Client: The target is an HTH marR-type domain-containing protein from Paenibacillus.

Target sequence: MVRKFVKERDKVEVEGISLPGLLVLQKMCREGKQRLGDLAEELDFTSGAVTGLCDKLEKKALAQRIRSGGDRRSVWLDITPKGKEFVRRNRNVGLHGITLLFADMTEADLADIHRLFKLLIERIGQYSETLNLLAKGNAKPTDEDDNHRQGKYLSY

Starting minibinder: DRDLRVARRILEILLDFVRESGPGDRSAATFASDIANIILDAYGDTPEARELVRLANRVKEVVRRLR

Modelled complex:
């Protein structure tokens, strides 16, 4: 499911800008200029992917790089007035995508999904431990028959 | 109103999802972060959505800690 979401997200273009590009622009509208390293971390991008994204945003004059004065060689990305207008006219894209994903689901349906998800996750969390204990039990012969009637061998 | 309750439930699901997925699941972190950021963009300046905004920021904090 989650990998399919990432694949479908990457197919989205908004006036030639990727959906992560729109999210970066939106983040700059909320929080101001962004350090490229922080963007890479938040988006889970390689430095090359972040560089490519910034190149596209600059090519369309939606954002511009700003170099911090030699300190750590930090590169910042800041939104332009054209970028702010781009965000404004496309402000509905993200929320519409969320609405589409959960369309026709009631609050009760989401509560049921949440409950069933937590139940499954709990069972998955037991999976390795349960199977490891079973396998250990299966591998024990009558484990202390040879070993003198005393079953205290696991310490050994 | 109803949209806020639905959005809150979505973020609650995502919070549990990222907590259970652990640091190795970058797709889960990306999914949760993307949705949290979209909600912050839509509701960040909406006073009646203050609780929703706090929850979105909590999701992002958990995602950041998992990296």
């Amino acid at each position: 499911m989650v990998r399919k979401f990432v694949k479908e997200r990457d197919k989205v273009e908004v006036e030639g800008i990727s959906l992560p590009g729109l999210l970066v622009l939106q983040k700059m509208c909320r929080e101001g200029k962004q350090r490229l390293g922080d963007l890479a971390e938040e988006l889970d991008f390689t430095s090359g992917a972040v560089t490519g994204l910034c190149d596209k945003l600059e090519k369309k004059a939606l954002a511009q790089r700003i170099r911090s004065g030699g300190d750590r060689r930090s590169v910042w990305l800041d939104i332009t007035p054209k970028g702010k207008e781009f965000v404004r006219r496309n402000r509905n894209v993200g929320l519409h995508g969320i609405t589409l994903l959960f369309a026709d689901m009631t609050e009760a349906d989401l509560a049921d999904i949440h409950r069933l998800f937590k139940l499954l996750i709990e069972r998955i969390g037991q999976y390795s431990e349960t199977l490891n204990l079973l396998a250990k039990g299966n591998a024990k012969p009558t484990d202390e028959d040879d070993n003198h009637r005393q079953g205290k061998y696991l310490s050994y | 109103d109803r949209d806020l309750r639905v959005a809150r439930r979505i973020l609650e699901i995502l919070l549990d999802f990222v907590r259970e997925s652990g640091p190795g699941d970058r797709s889960a972190a990306t999914f949760a972060s993307d949705i949290a950021n979209i909600i912050l963009d839509a509701y960040g300046d909406t006073p009646e959505a203050r609780e929703l905004v706090r929850l979105a920021n909590r999701v992002k904090e958990v995602v950041r800690r998992l990296r």

Consultant: All the structures and outcomes here are computed predictions, with no experiment behind them.

Client: The first round puts I13F and D16E into the binder's first helix. What happens?

Consultant: The starting design has no reliable pose, so the old contacts are unknown. Predicted affinity hardly moves, and neither mutation is kept. In the variant, Phe13 lies against target Ile113, His114 and Phe117, and Glu16 against His114, Phe117 and Lys118, to no clear advantage.

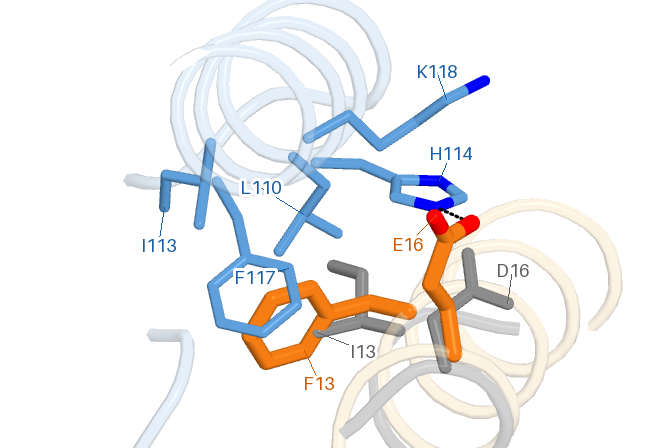
I13F and D16E near target Ile113, His114, Phe117 and Lys118, with old side chains gray, new ones orange and target residues blue. Only one of the repeated predictions is pictured each time, with dashes for its possible hydrogen bonds; some don't hold up in repeat predictions, and the text doesn't count them.

Client: What about V6K, D16L and D34E, from the same uncertain start?

Consultant: They are predicted to improve binding, and this becomes the working design. Lys6 hydrogen-bonds to the target backbone at Phe102 and Met105. Leu16 rests on target His114, Phe117, Lys118 and Ile121, a largely nonpolar patch that plausibly suits leucine. On the second helix, Glu34 forms a salt bridge with target Arg9. Any of the three could contribute.

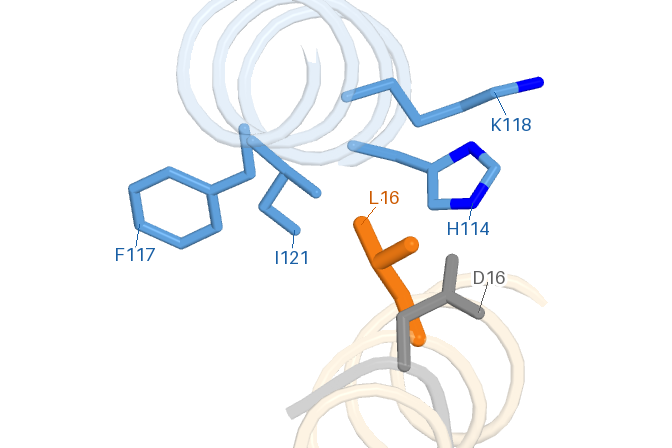
D16L beside target His114, Phe117, Lys118 and Ile121.

Client: Next come I10R, E34L and I38L. Ile10 touches target Phe102 and Leu110, Glu34 meets Arg9 and Leu23, and Ile38 touches Gly94, Leu95 and Ile98.

Consultant: Predicted affinity falls steeply, and no dependable pose remains. Putting a charge among hydrophobic residues and removing a salt bridge are both plausible causes. All three mutations are dropped.

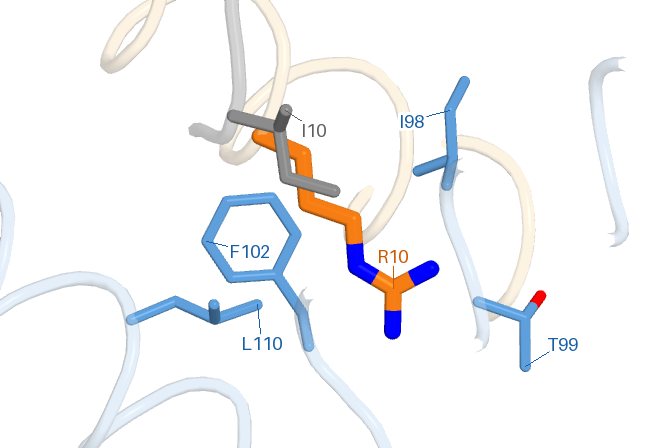
I10R with target Ile98, Thr99, Phe102 and Leu110.

Client: And R26M, E34A and Y43H? Arg26 pairs with target Asp44, Glu34 with Arg9, and Tyr43 grazes Leu95.

Consultant: The variant is far inferior by the score and cannot be placed confidently, so it is discarded. Losing the charges behind both salt bridges may be responsible, though Y43H cannot be excluded.

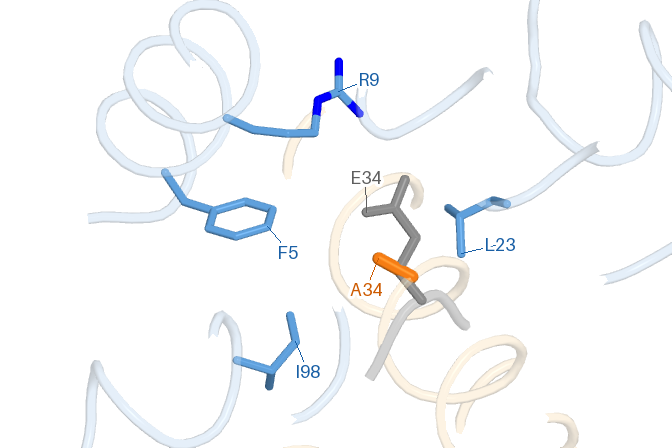
E34A with target Phe5, Arg9, Leu23 and Ile98.

Client: What do I13V and F31D do? Ile13 sits on target Leu110, Ile113 and His114, and Phe31 on Val2 and Phe5.

Consultant: They are predicted to impair binding severely, again leaving the pose uncertain, and both go. Valine offers less nonpolar surface, and aspartate brings charge to a greasy patch; either could matter.

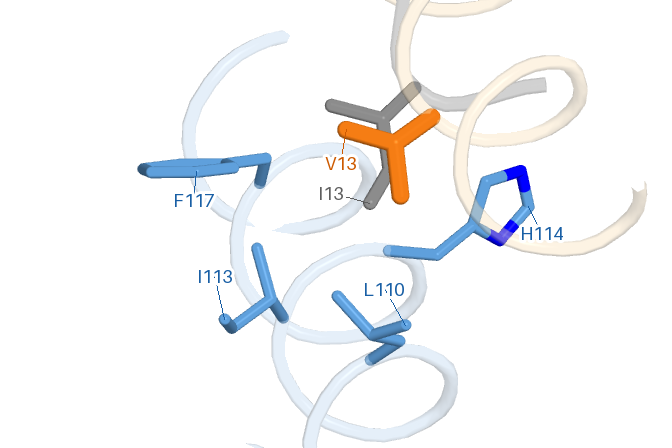
I13V beside target Leu110, Ile113, His114 and Phe117.

Client: Now N37D alone, where the asparagine hydrogen-bonds to target Arg30.

Consultant: Predicted affinity rises, and the mutation is kept. Asp37 makes a salt bridge with Arg30, while binder Asp41 gains a hydrogen bond to target Gln26. These gains seem to outweigh the like charge of nearby target Glu42.

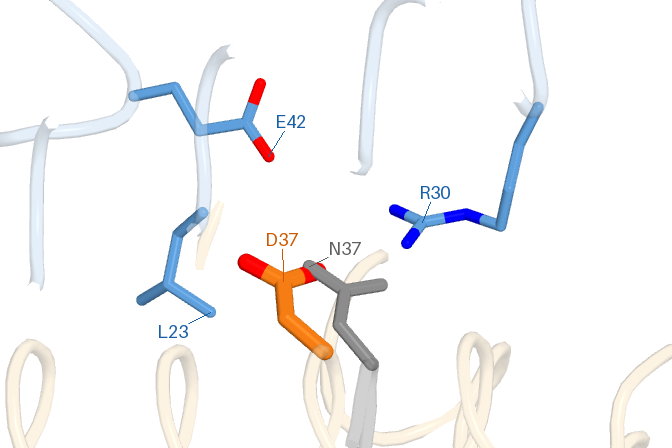
N37D near target Leu23, Arg30 and Glu42.

Client: How about F17L and E20A? Phe17 contacts target Phe117, and Glu20 contacts Ile121.

Consultant: The pair is superior by the score and joins the working design. Leu17 and Ala20 keep the same partners, so the contacts do not explain the gain. Removing an acid beside hydrophobic Ile121 is one possibility.

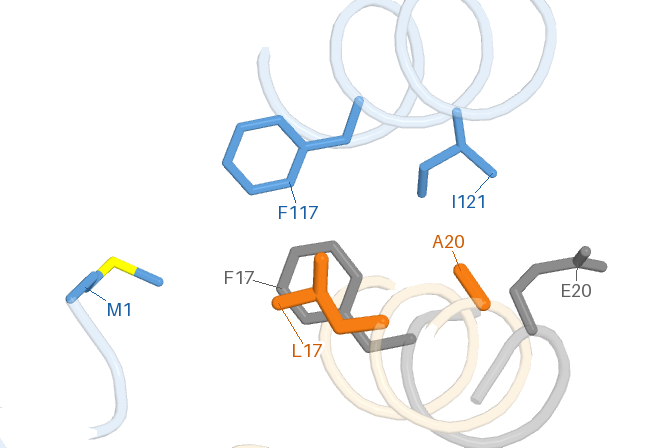
F17L and E20A with target Met1, Phe117 and Ile121.

Client: What of E12D, where the glutamate only brushes target His114?

Consultant: Predicted affinity is essentially unchanged, and Glu12 stays. Aspartate brushes His114 just as lightly, suggesting a peripheral position.

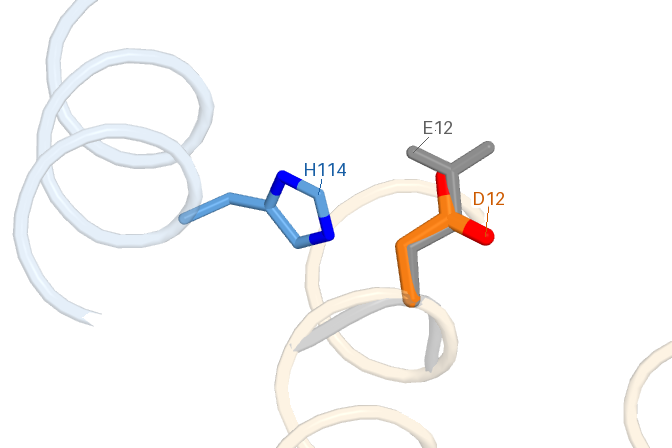
E12D beside target His114.

Client: Then A20W and A28I. Ala20 rests on target Ile121, and Ala28 just reaches Val2.

Consultant: These are predicted to impair binding and are left behind. Trp20 adds target Ile124, while Ile28 still only skims Val2. Binder residues 6, 9 and 13 each lose a contact, so the added bulk may shift the first helix.

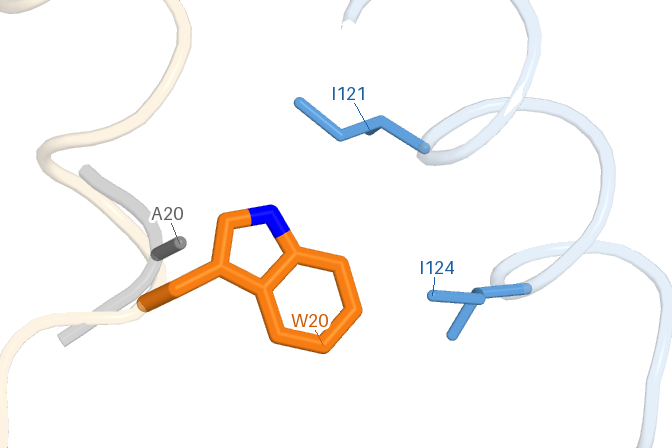
A20W near target Ile121 and Ile124, with the old binder laid onto the new pose.

Client: What about L17K and R67E? Leu17 touches target Phe117, while the terminal Arg67 hydrogen-bonds to the backbone of Glu42 and touches Asp44.

Consultant: Predicted affinity drops sharply, and neither is retained. Lys17 still touches Phe117 but carries charge to an aromatic surface. Glu67 loses the hydrogen bond and sits near target Glu41, where repulsion is likely.

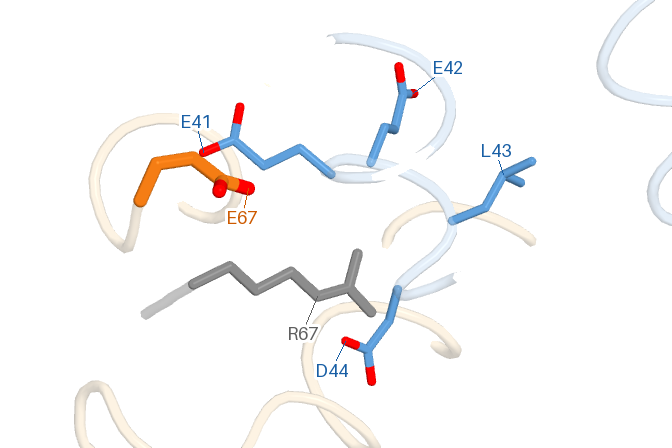
R67E near target Glu41, Glu42, Leu43 and Asp44.

Client: Suppose R26M goes with A28L. Arg26 has its salt bridge to target Asp44, and Ala28 its faint contact with Val2.

Consultant: That design is much inferior by the score and is set aside. Leu28 packs against Val2, but Met26 can only touch Asp44 without pairing charges. Binder Lys60 also loses its salt bridge to target Glu42, so weaker attraction to this acidic stretch may be the cause.

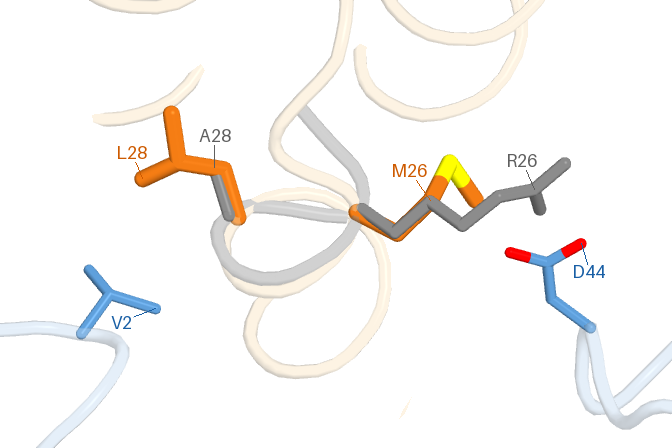
R26M and A28L with target Val2 and Asp44.

Client: And I13F with I35V? Ile13 now covers target Leu110, Ile113, His114 and Phe117, and Ile35 touches Ile98.

Consultant: The two designs are about level by the score, so the working design stands. Phe13 trades Leu110 for target Met1, and Val35 retains Ile98. Both sites appear to tolerate these hydrophobic substitutes.

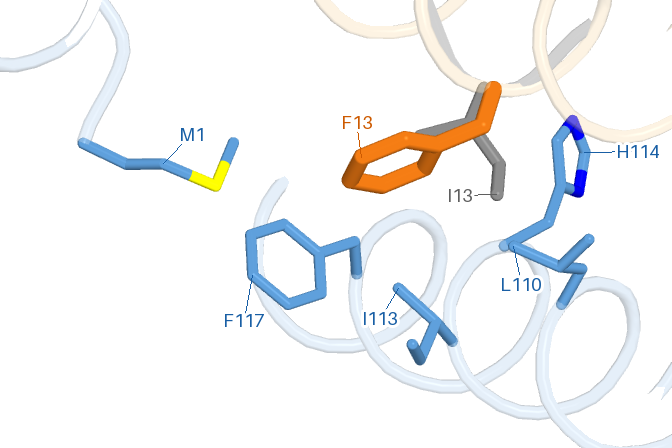
I13F among target Met1, Leu110, Ile113, His114 and Phe117.

Client: Next are A20G and K60E. Ala20 contacts target Ile121, and Lys60, on the third helix, pairs with Glu42.

Consultant: Binding is predicted to suffer greatly, and both are rejected. Neither new residue keeps a steady target contact. Glycine gives up packing and may loosen the helix, while glutamate cannot pair with another acid.

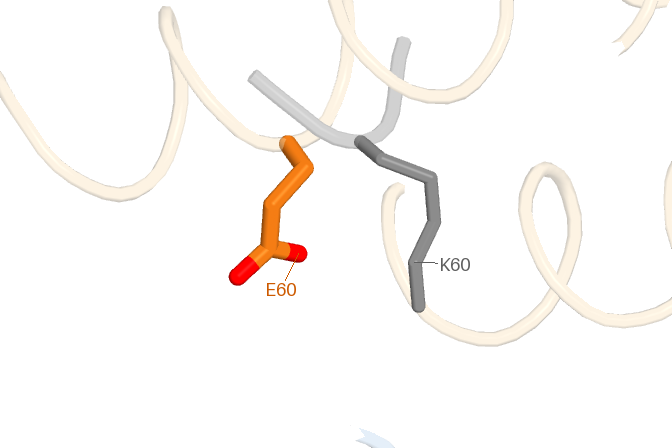
K60E, with the old binder laid onto the new pose and no target residue close enough to draw.

Client: What happens with K6V and A42W? Lys6 hydrogen-bonds to the target backbone at Phe102 and Met105 and touches Glu107 and Leu110; Ala42 touches Leu95.

Consultant: Predicted affinity falls, so neither is adopted. Val6 retains only Leu110, and its side chain cannot donate hydrogen bonds, a likely cost. Trp42 reaches target Arg91 as well as Leu95, but its own effect is unclear.

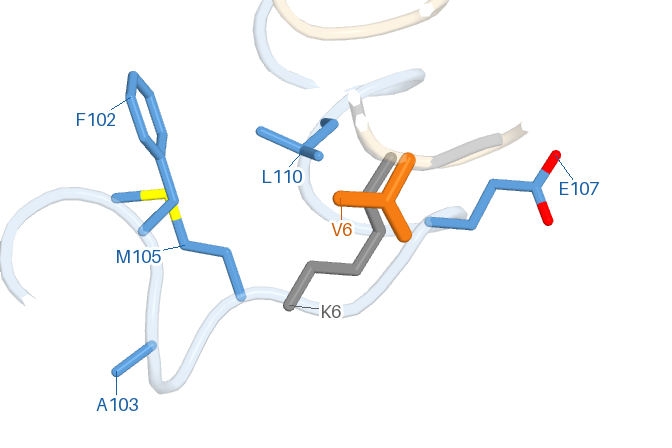
K6V near target Phe102, Met105, Glu107 and Leu110.

Client: Now R9L, E12D and I38T. Binder Arg9 lies on target Leu110 and Ala111, Glu12 grazes His114, and Ile38 meets Gly94 and Ile98.

Consultant: Together they are predicted to improve binding, and all are carried forward. Leu9 keeps its partners and adds target Glu107, while Asp12 and Thr38 keep theirs. Leucine may suit the nonpolar neighbors better than arginine. E12D alone made little difference, which points to the other two without separating them.

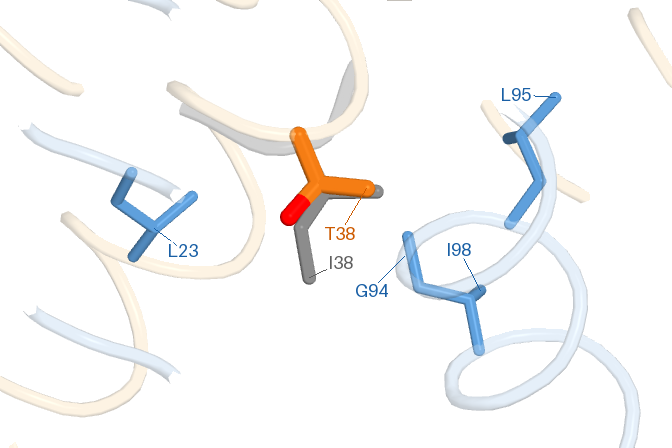
I38T with target Leu23, Gly94, Leu95 and Ile98.

Client: What about A7F and L14A? Neither old residue has a lasting target contact.

Consultant: Predicted affinity goes up, and both enter the working design. Phe7 reaches target Leu95 and Ile98, while Ala14 stays out of contact. On the second helix, Ser27, Thr30 and Thr38 gain contacts with target Arg3, Val6 and Leu95, respectively. The added hydrophobic packing is a plausible reason, though L14A could help indirectly.

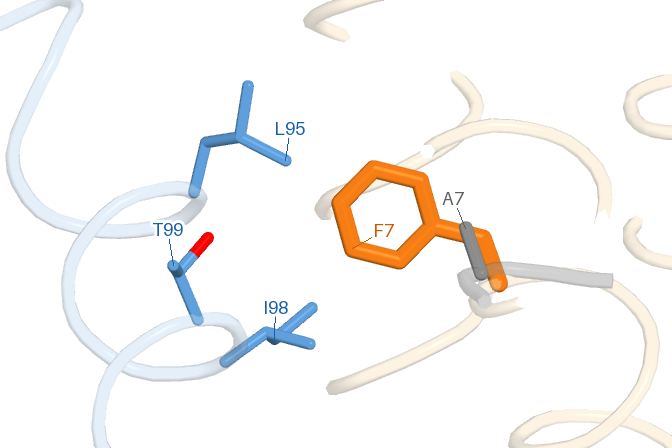
A7F beside target Leu95, Ile98 and Thr99.

Client: And A29S with R54A, also at positions without steady target contacts?

Consultant: Predicted binding stays about the same, and they are not taken up. The new residues make no steady contacts either, which probably explains it.

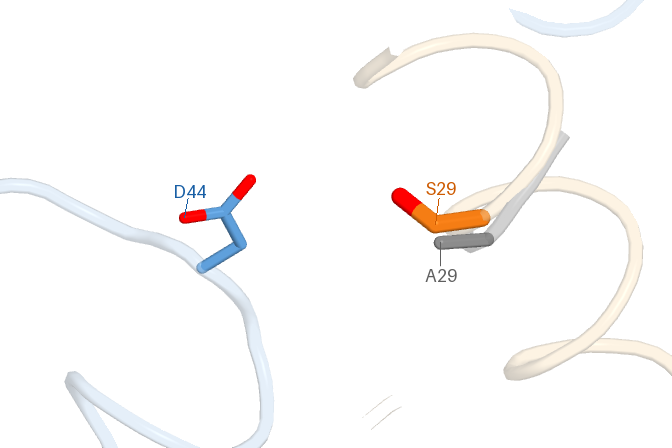
A29S near target Asp44.

Client: What does R26L do alone, given the salt bridge from Arg26 to target Asp44?

Consultant: It is predicted to impair binding heavily, so Arg26 stays. Leu26 scarcely reaches Asp44. This isolates the position and, in line with both R26M variants, suggests that the charge pair matters.

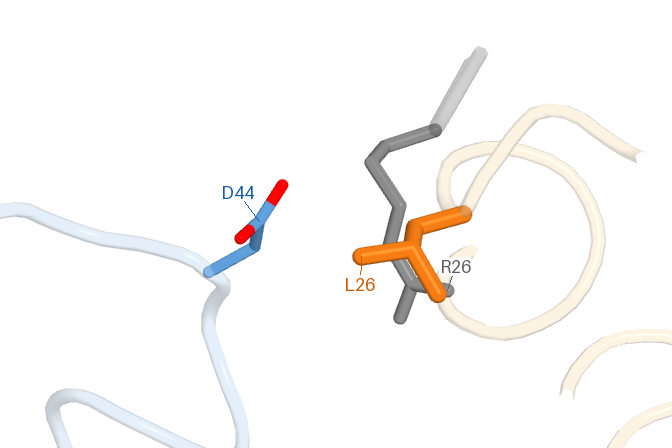
R26L beside target Asp44.

Client: Which design is best overall?

Consultant: The working design from the A7F and L14A round. It is far superior to the start by the score, with a confidently predicted interface. It carries V6K, A7F, R9L, E12D, L14A, D16L, F17L, E20A, D34E, N37D and I38T.

Final sequence: DRDLRKFRLILDIALLLVRASGPGDRSAATFASEIADTILDAYGDTPEARELVRLANRVKEVVRRLR

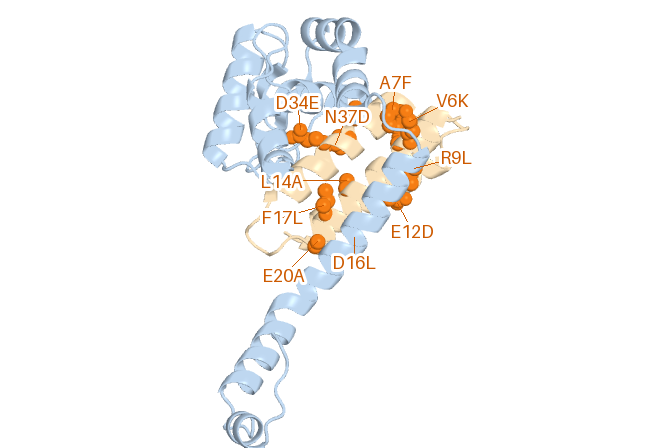
The final complex, with the target pale blue, the binder pale orange and side chains that differ from the start as orange spheres.

Client: So what does this target want from a binder?

Consultant: The predictions favor a hydrophobic face bordered by matched charges. On the binder's first helix, that means nonpolar residues at 7, 9, 10, 13, 16 and 17 against the target surface from Leu95 to Ile121, with a small alanine at 20 and Lys6 donating a hydrogen bond to the target backbone. On the second helix, Phe31 covers target Val2 and Phe5, while Ile35 and Thr38 meet Ile98.

Acids are favored at binder positions 34, 37 and 41. Glu34 pairs with target Arg9, and in the final model Asp41 takes over from Asp37 as the partner of target Arg30. Binder Arg26, Lys60 and Arg67 supply positive charge facing the target's acidic stretch from Glu41 to Asp44, with the clearest evidence for Arg26.

The predictions argue against replacing Arg26 with a nonpolar residue. Less directly, since these mutations came in combinations, they disfavor charges at 10, 17 or 31, acids at 60 or 67, losing Lys6 or Glu34, and glycine or tryptophan at 20.